Q: The target is the putative YdaS/YdaT antitoxin of a Sphingomonas toxin-antitoxin system.

Its sequence is: MALEDHLESPLARAVRVTVGRQSGFARLIGRSQPYVHKLLQDGKRLPGEYVLTVEAATGVSKHDLRPDLYPREGAAPTGQDRPSDLVRAQ

The starting minibinder is: NPENASPAEQRALVRQMPAIIPTGVAILAELRARGSAAVEEVQQLVIELYIERNDGIARFRKSGSSSLGALEKSRELLRRAKELYRAQ

Predicted starting complex, target first:
Amino acid sequence: MALEDHLESPLARAVRVTVGRQSGFARLIGRSQPYVHKLLQDGKRLPGEYVLTVEAATGVSKHDLRPDLYPREGAAPTGQDRPSDLVRAQ
Amino acid sequence: NPENASPAEQRALVRQMPAIIPTGVAILAELRARGSAAVEEVQQLVIELYIERNDGIARFRKSGSSSLGALEKSRELLRRAKELYRAQ
Repeated sequence: MALEDHLESPLARAVRVTVGRQSGFARLIGRSQPYVHKLLQDGKRLPGEYVLTVEAATGVSKHDLRPDLYPREGAAPTGQDRPSDLVRAQ
Repeated sequence: NPENASPAEQRALVRQMPAIIPTGVAILAELRARGSAAVEEVQQLVIELYIERNDGIARFRKSGSSSLGALEKSRELLRRAKELYRAQ
């Protein structure tokens, strides 16, 4: 029913592409593996202090990781027309 | 620990790590743009550069010292990334 059940969050994608998955990602940001697990389990976004490091290492865009901190300048996410920007324009 | 760098050397080590990491990141970004087969291996090297930085910062905060070996390892990681880049 919910598209959310089939969507991979930007944080989850960043963890998946990191060698060692949760353990490697934890080491990348200087935290513990349980910390990373909890972020994923709770569906939380990546804290802002790690965004640039994670973008640099994983290639997952800061605009996807934290669009509230790094807004796109009118551009839609890669590979989309801009329906979500139009919906969320505030 | 007599193998640890002096305070001045420790500050230099911490300051040098930022220069090393941006170089590794730039290599990785270019390899990604090219679609290079080396991306996964260079990504691993860049992750290890960040790990070395984080370990060095934590060690310095805990004991006021850091290891010259950590700088040497970071330089070796970057050297390997450069070799992979040149091979592309």

A: Every structure and binding outcome here is predicted by computation, and none is measured.

Q: Round 1 makes the binder edits p.Leu28His, p.Arg32Val and p.Ile51Phe. What do they replace?

A: Binder Leu28 rests on target Ala57, Arg32 hydrogen-bonds to the backbone of target Ala56 and Ala57, and Ile51 lies against target Arg27. Predicted binding is greatly reduced, and no reliable complex emerges. Valine cannot make arginine's side-chain hydrogen bonds, a plausible cause, though any of the three edits could contribute.

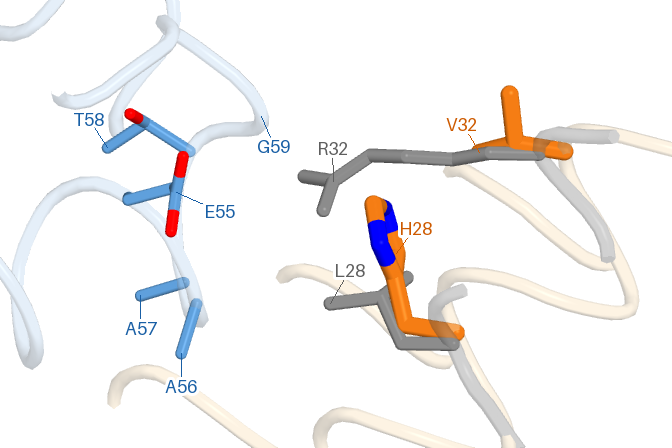
Overlay of p.Arg32Val and p.Leu28His near target Ala56 and Ala57, with old side chains gray, new ones orange and target residues blue. Dashes in these pictures mark polar contacts in a single prediction; the text goes by what most predictions agree on, which may be fewer bonds.

Q: Round 2 returns to the start with p.Glu3Leu, p.Ala12Glu and p.Arg34Ser. Where are these?

A: Glu3 is in a binder loop and the others are in helix 1, none in steady contact with the target. The variant is predicted to bind better and becomes the best design so far. The new residues also stay off the target, so contacts don't explain the gain.

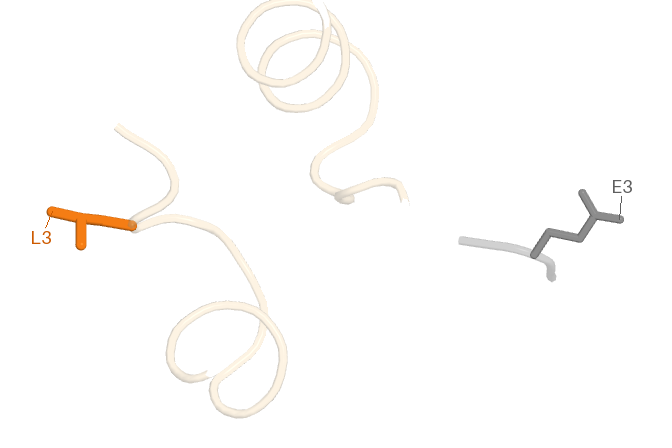
Overlay of p.Glu3Leu, with no target residue close enough to draw.

Q: Round 3 adds p.Gln10Asn, p.Ala37Pro and p.Leu49Ile. What happens?

A: These sit in helix 1, a loop and helix 2, respectively, without lasting target contacts. Predicted binding is improved, and all three are kept. The replacements don't engage the target either. Elsewhere, binder Arg32 gains a hydrogen bond to the target backbone at Ala56, while binder Gln43 loses one at Ala57, so any effect is probably indirect.

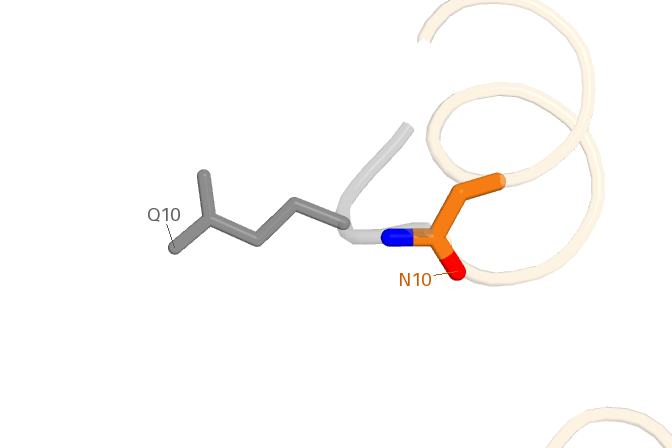
Overlay of p.Gln10Asn, with no target residue in drawing range.

Q: How about p.Ile47Gln, p.Asn54Thr and p.Asp55Lys in round 4?

A: On helix 2, Ile47 touches target Thr18, Asn54 hydrogen-bonds to the backbone of target Arg27 and Leu28, and Asp55 forms a salt bridge with that arginine. This variant underperforms in silico and is dropped. Gln47 bonds to the target backbone at Val17, Val19 and Ala57, but Thr54 bonds only to target Arg27, and binder Arg32 loses its bonds to target Ala57 and Thr58. Lys55 puts a positive charge against target Arg27 in place of the salt bridge. These costs may outweigh the new bonds.

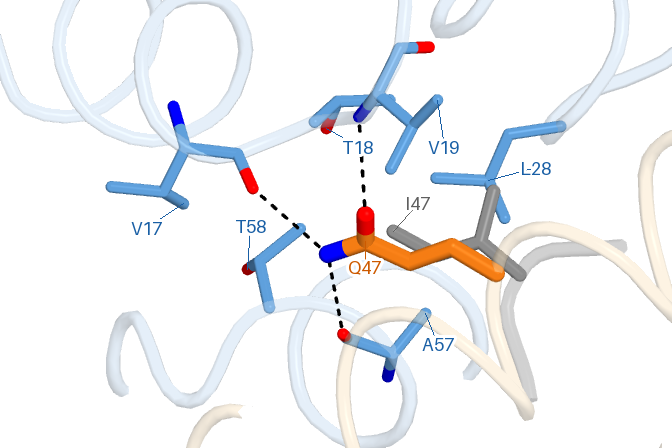
Edit p.Ile47Gln among target Val17, Thr18, Val19 and Ala57.

Q: What comes of round 5, with p.Leu28Val, p.Arg32Ser and p.Gln44Ile?

A: Binder Leu28 only grazes target Ala56 and Ala57, Arg32 bonds to the target backbone from Ala56 to Thr58, and Gln44 meets target Val19. The result is a much poorer predicted binder, with no dependable placement. Serine is probably too short to stand in for arginine, though its effect isn't isolated.

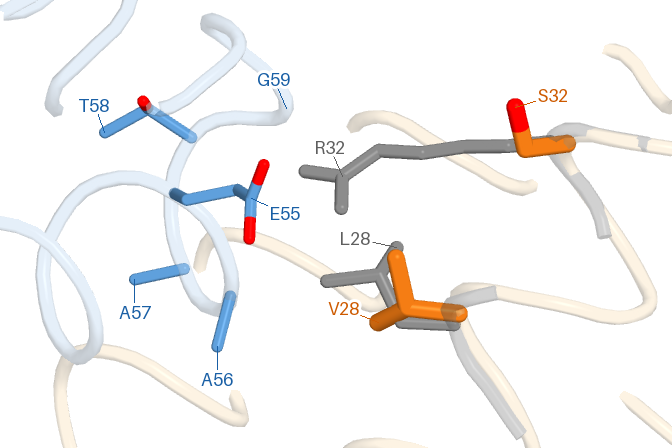
Overlay of p.Arg32Ser and p.Leu28Val beside target Ala56, Ala57 and Thr58.

Q: Round 6 brings p.Tyr50Trp, p.Asn54Trp and p.Asp55Glu. How does it fare?

A: Tyr50 lies across target Leu28, Thr53 and Ala57, while binder Asn54 and Asp55 hold the backbone and charge of target Arg27. It is predicted to bind far worse, and its docking is uncertain. Two bulky tryptophans may crowd this patch, and Trp54 lacks asparagine's amide.

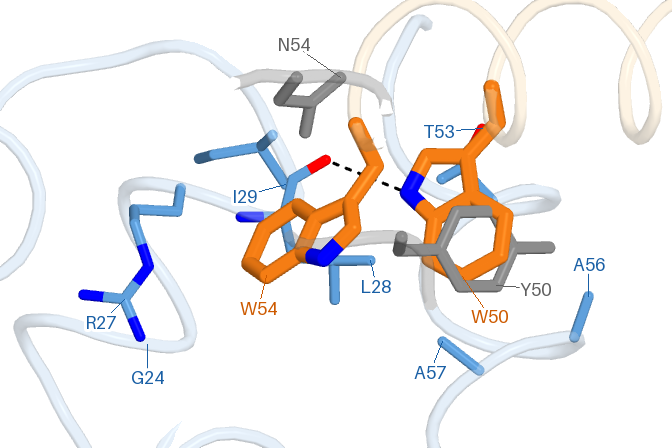
Edits p.Asn54Trp and p.Tyr50Trp near target Arg27, Leu28 and Thr53.

Q: And p.Tyr50Val, p.Ile51Lys and p.Asn54Tyr in round 7?

A: The old residues together cover target Arg27 and Leu28. Predicted binding is sharply reduced, leaving no trustworthy contacts to read. Likely liabilities include losing the ring at 50, losing the amide at 54 and placing lysine near a positive arginine.

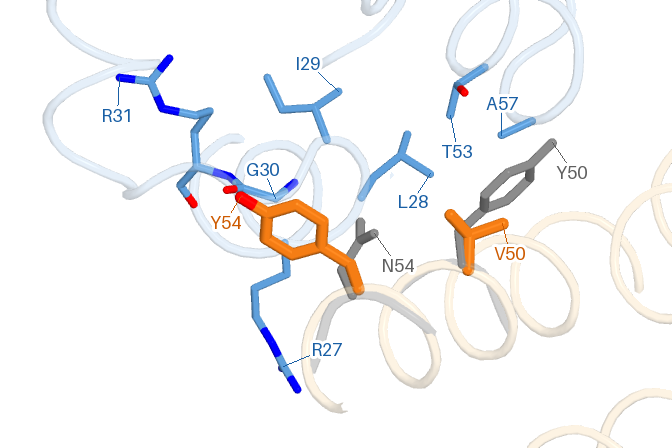
Overlay of p.Tyr50Val and p.Asn54Tyr by target Arg27, Leu28 and Gly30.

Q: Round 8 has p.Ala5Leu, p.Pro37Ala and p.Ile51Phe. Which are at the interface?

A: Only Ile51, against target Arg27. The set is predicted to diminish binding and is not kept. Phe51 spreads over target Val19, Gly24, Arg27 and Leu28, so touching more residues doesn't ensure a better design. The ring may fit awkwardly, or the other edits may be responsible.

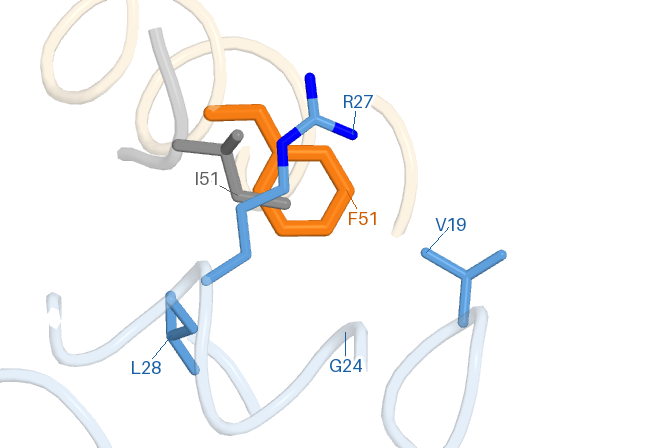
Edit p.Ile51Phe with target Val19, Gly24, Arg27 and Leu28.

Q: What do p.Thr23Glu, p.Val39Glu and p.Gln43Arg do in round 9?

A: Binder Thr23 and Val39 have no stable target partner, while Gln43, on helix 2, bonds to the backbone of target Val17 and leans on target Thr58. The variant outperforms the best design so far in silico and replaces it. Arg43 preserves both contacts, as suits a long hydrogen-bond donor, and binder Leu28 settles against target Ala57. A snugger fit may help, but no single edit can be credited.

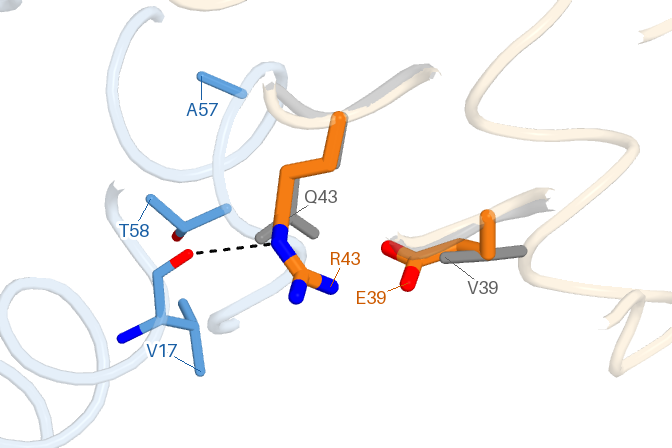
Edits p.Gln43Arg and p.Val39Glu with target Val17, Ala57 and Thr58.

Q: Round 10 tries p.Arg43Met, p.Tyr50Ala and p.Asp55Asn. What follows?

A: These residues supply the bond to target Val17, the ring on target Leu28 and the salt bridge to target Arg27. The design is predicted to bind much worse and finds no convincing position. Each edit removes the chemistry behind one of those contacts, so all may contribute.

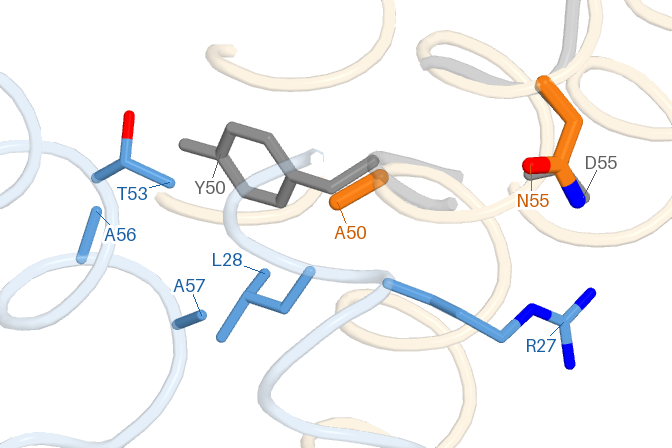
Overlay of p.Tyr50Ala and p.Asp55Asn near target Arg27, Leu28 and Thr53.

Q: What about round 11, with p.Ile51Leu, p.Arg53Leu and p.Asp55Pro?

A: Ile51 and Asp55 both engage target Arg27, whereas binder Arg53 has no regular target contact. Predicted binding is greatly reduced, with the complex unresolved. Proline cannot form the salt bridge and may also distort helix 2.

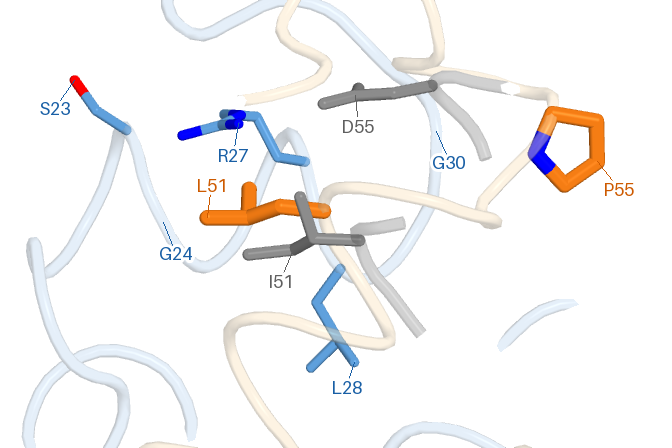
Overlay of p.Ile51Leu and p.Asp55Pro by target Gly24, Arg27 and Leu28.

Q: Round 12 pairs p.Ile47Leu with p.Tyr50Gln. How does that go?

A: Ile47 touches target Thr18 and Ala57, and Tyr50 covers target Leu28, Thr53 and Ala57. The pair underperforms badly in silico, yielding no credible arrangement. Flexible, polar glutamine probably replaces the broad ring poorly, and leucine's different branching may matter too.

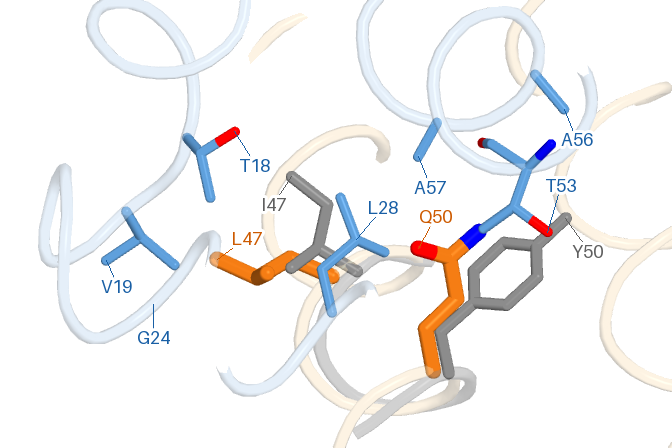
Overlay of p.Tyr50Gln and p.Ile47Leu near target Thr18, Leu28 and Ala57.

Q: In round 13, what is the effect of p.Pro22Ala and p.Ala38Glu?

A: Neither Pro22 in helix 1 nor Ala38 in helix 2 consistently touches the target. The edits are predicted to boost binding and are carried forward. No new target contact accounts for this. Removing a proline may steady helix 1, and glutamate may suit the start of helix 2.

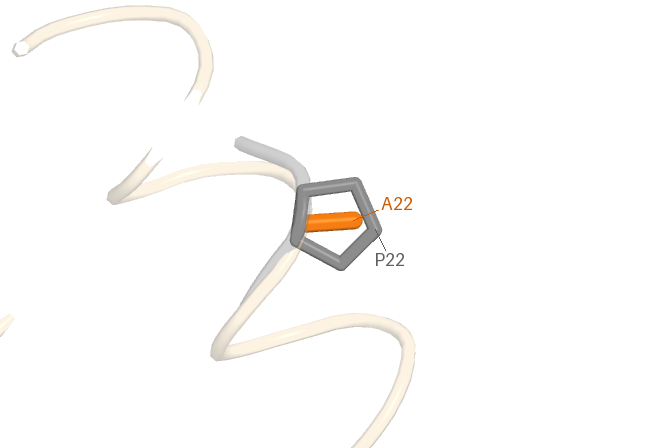
Edit p.Pro22Ala, with no target residue near enough to show.

Q: Round 14 combines p.Ile47Gln and p.Ile51Tyr. What is the result?

A: The isoleucines rest on target Thr18 and Arg27, respectively. This is a far poorer predicted binder, without a reliable docking. Both positions may prefer compact nonpolar side chains, consistent with rounds 4 and 8.

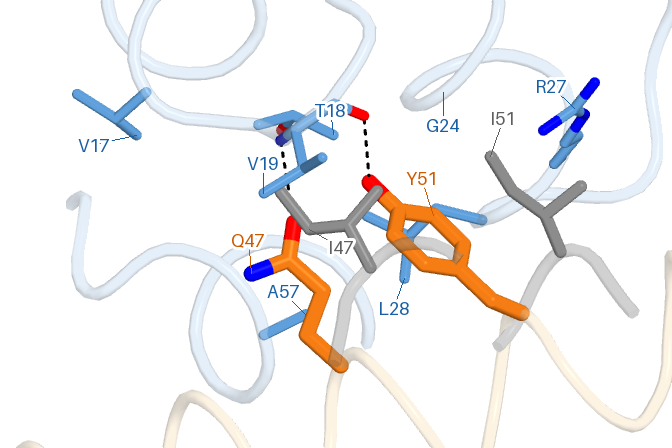
Edits p.Ile51Tyr and p.Ile47Gln with target Thr18, Val19 and Arg27.

Q: And round 15, with p.Tyr50Asn, p.Ile51Tyr and p.Asn54Met?

A: Tyr50 covers target Leu28, Ile51 meets target Arg27, and Asn54 bonds to the backbone of both. Predicted binding is steeply reduced, and the binder's position is unclear. Losing both the ring at 50 and the amide at 54 is a likely reason.

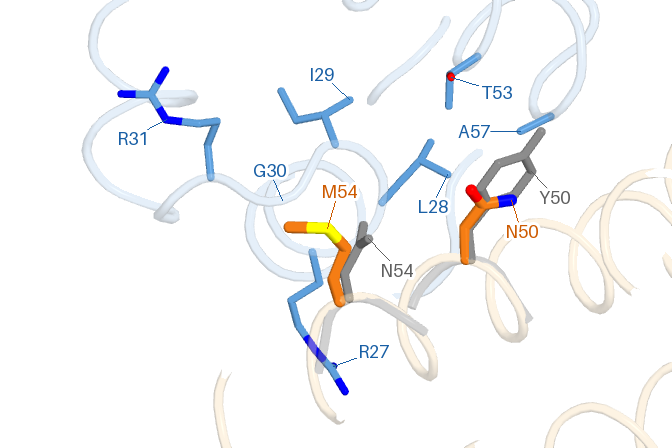
Overlay of p.Tyr50Asn and p.Asn54Met beside target Arg27, Leu28 and Thr53.

Q: Round 16 makes p.Arg32Leu, p.Glu48Ser and p.Asn54Gln. What changes?

A: Binder Glu48 has no steady target partner, but Arg32 bonds to the target backbone at Ala56 and Ala57, as Asn54 does at Arg27 and Leu28. The variant is predicted to bind far worse, with no settled complex. Leucine's side chain cannot hydrogen-bond, and glutamine's extra length may misplace the amide.

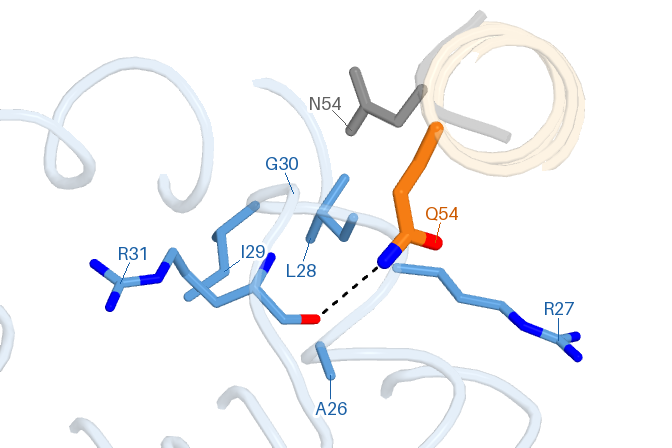
Edit p.Asn54Gln near target Arg27, Leu28 and Gly30.

Q: How do p.Leu28Glu and p.Arg32Pro fare in round 17?

A: Both old residues reach from helix 1 to target Ala57, with Arg32 also meeting target Ala56 and Gly59. The edits are predicted to diminish binding severely, and no placement is dependable. Glutamate brings charge to a nonpolar contact, while proline gives up arginine's bonds and may bend the helix.

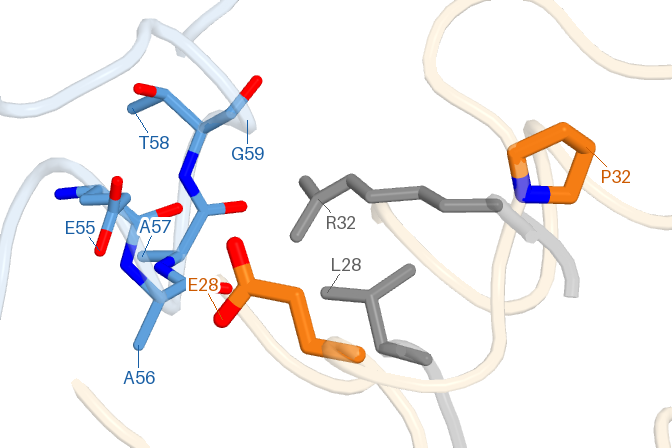
Overlay of p.Leu28Glu and p.Arg32Pro by target Ala56, Ala57 and Gly59.

Q: Round 18 introduces p.Glu39Ala and p.Ile47Val. What happens?

A: Binder Glu39 makes no lasting target contact, and Ile47 lies on target Thr18. Predicted binding is greatly reduced. Val47 touches target Ala57 instead, and binder Arg43 gains a bond to that alanine's backbone. Binder Leu28 and Arg32 lose their contact and bond there, and Arg32 also leaves target Gly59. The shorter valine may shift the binder's seating, though p.Glu39Ala could contribute.

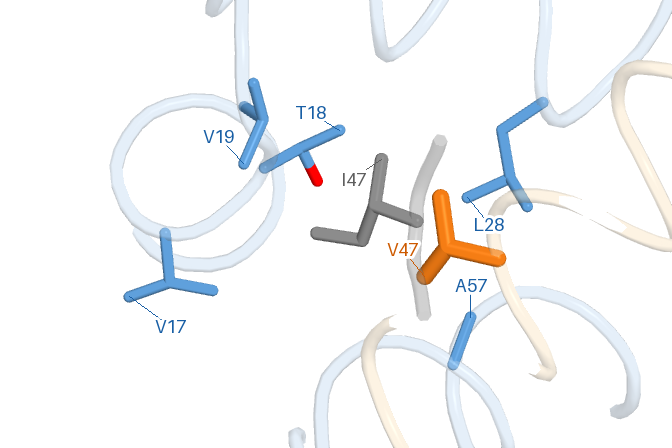
Edit p.Ile47Val among target Val17, Thr18 and Ala57.

Q: Which design is best overall?

A: The one from round 13, which carries only the edits of rounds 2, 3, 9 and 13. It is predicted to bind far better than the start, with a confidently modelled interface.

Its sequence is: NPLNASPAENRELVRQMPAIIAEGVAILAELRASGSPEEEEVRQLVIEIYIERNDGIARFRKSGSSSLGALEKSRELLRRAKELYRAQ

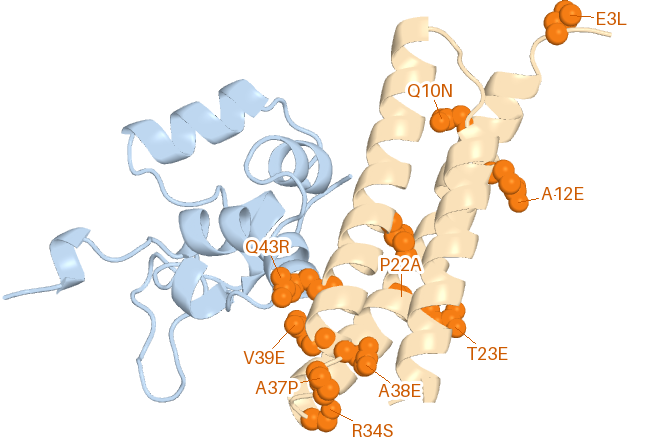
The whole final complex, with the target pale blue, the binder pale orange and side chains that differ from the start as orange spheres.

Q: What does this target want from a binder?

A: The predictions favor polar side chains that reach its backbone: binder Arg32 for target Ala56 and Ala57, Arg43 for target Val17, Gln44 for target Val17 and Val19, and Asn54 for target Arg27 and Leu28. Acidic Asp55 complements that arginine's charge.

They also favor closely fitted nonpolar surfaces: binder Val25 and Leu28 on target Ala56 and Ala57, Ile47 on target Thr18, Ile51 on target Arg27, and the Tyr50 ring across target Leu28, Thr53 and Ala57.

Because edits come in groups, individual preferences are inferences. Still, the predictions argue against replacing Arg32 or Asn54, reshaping 47, 50 or 51, removing the charge at 55, or putting proline at helical contact positions. The predicted gains come with these side chains intact and with edits mostly outside the interface.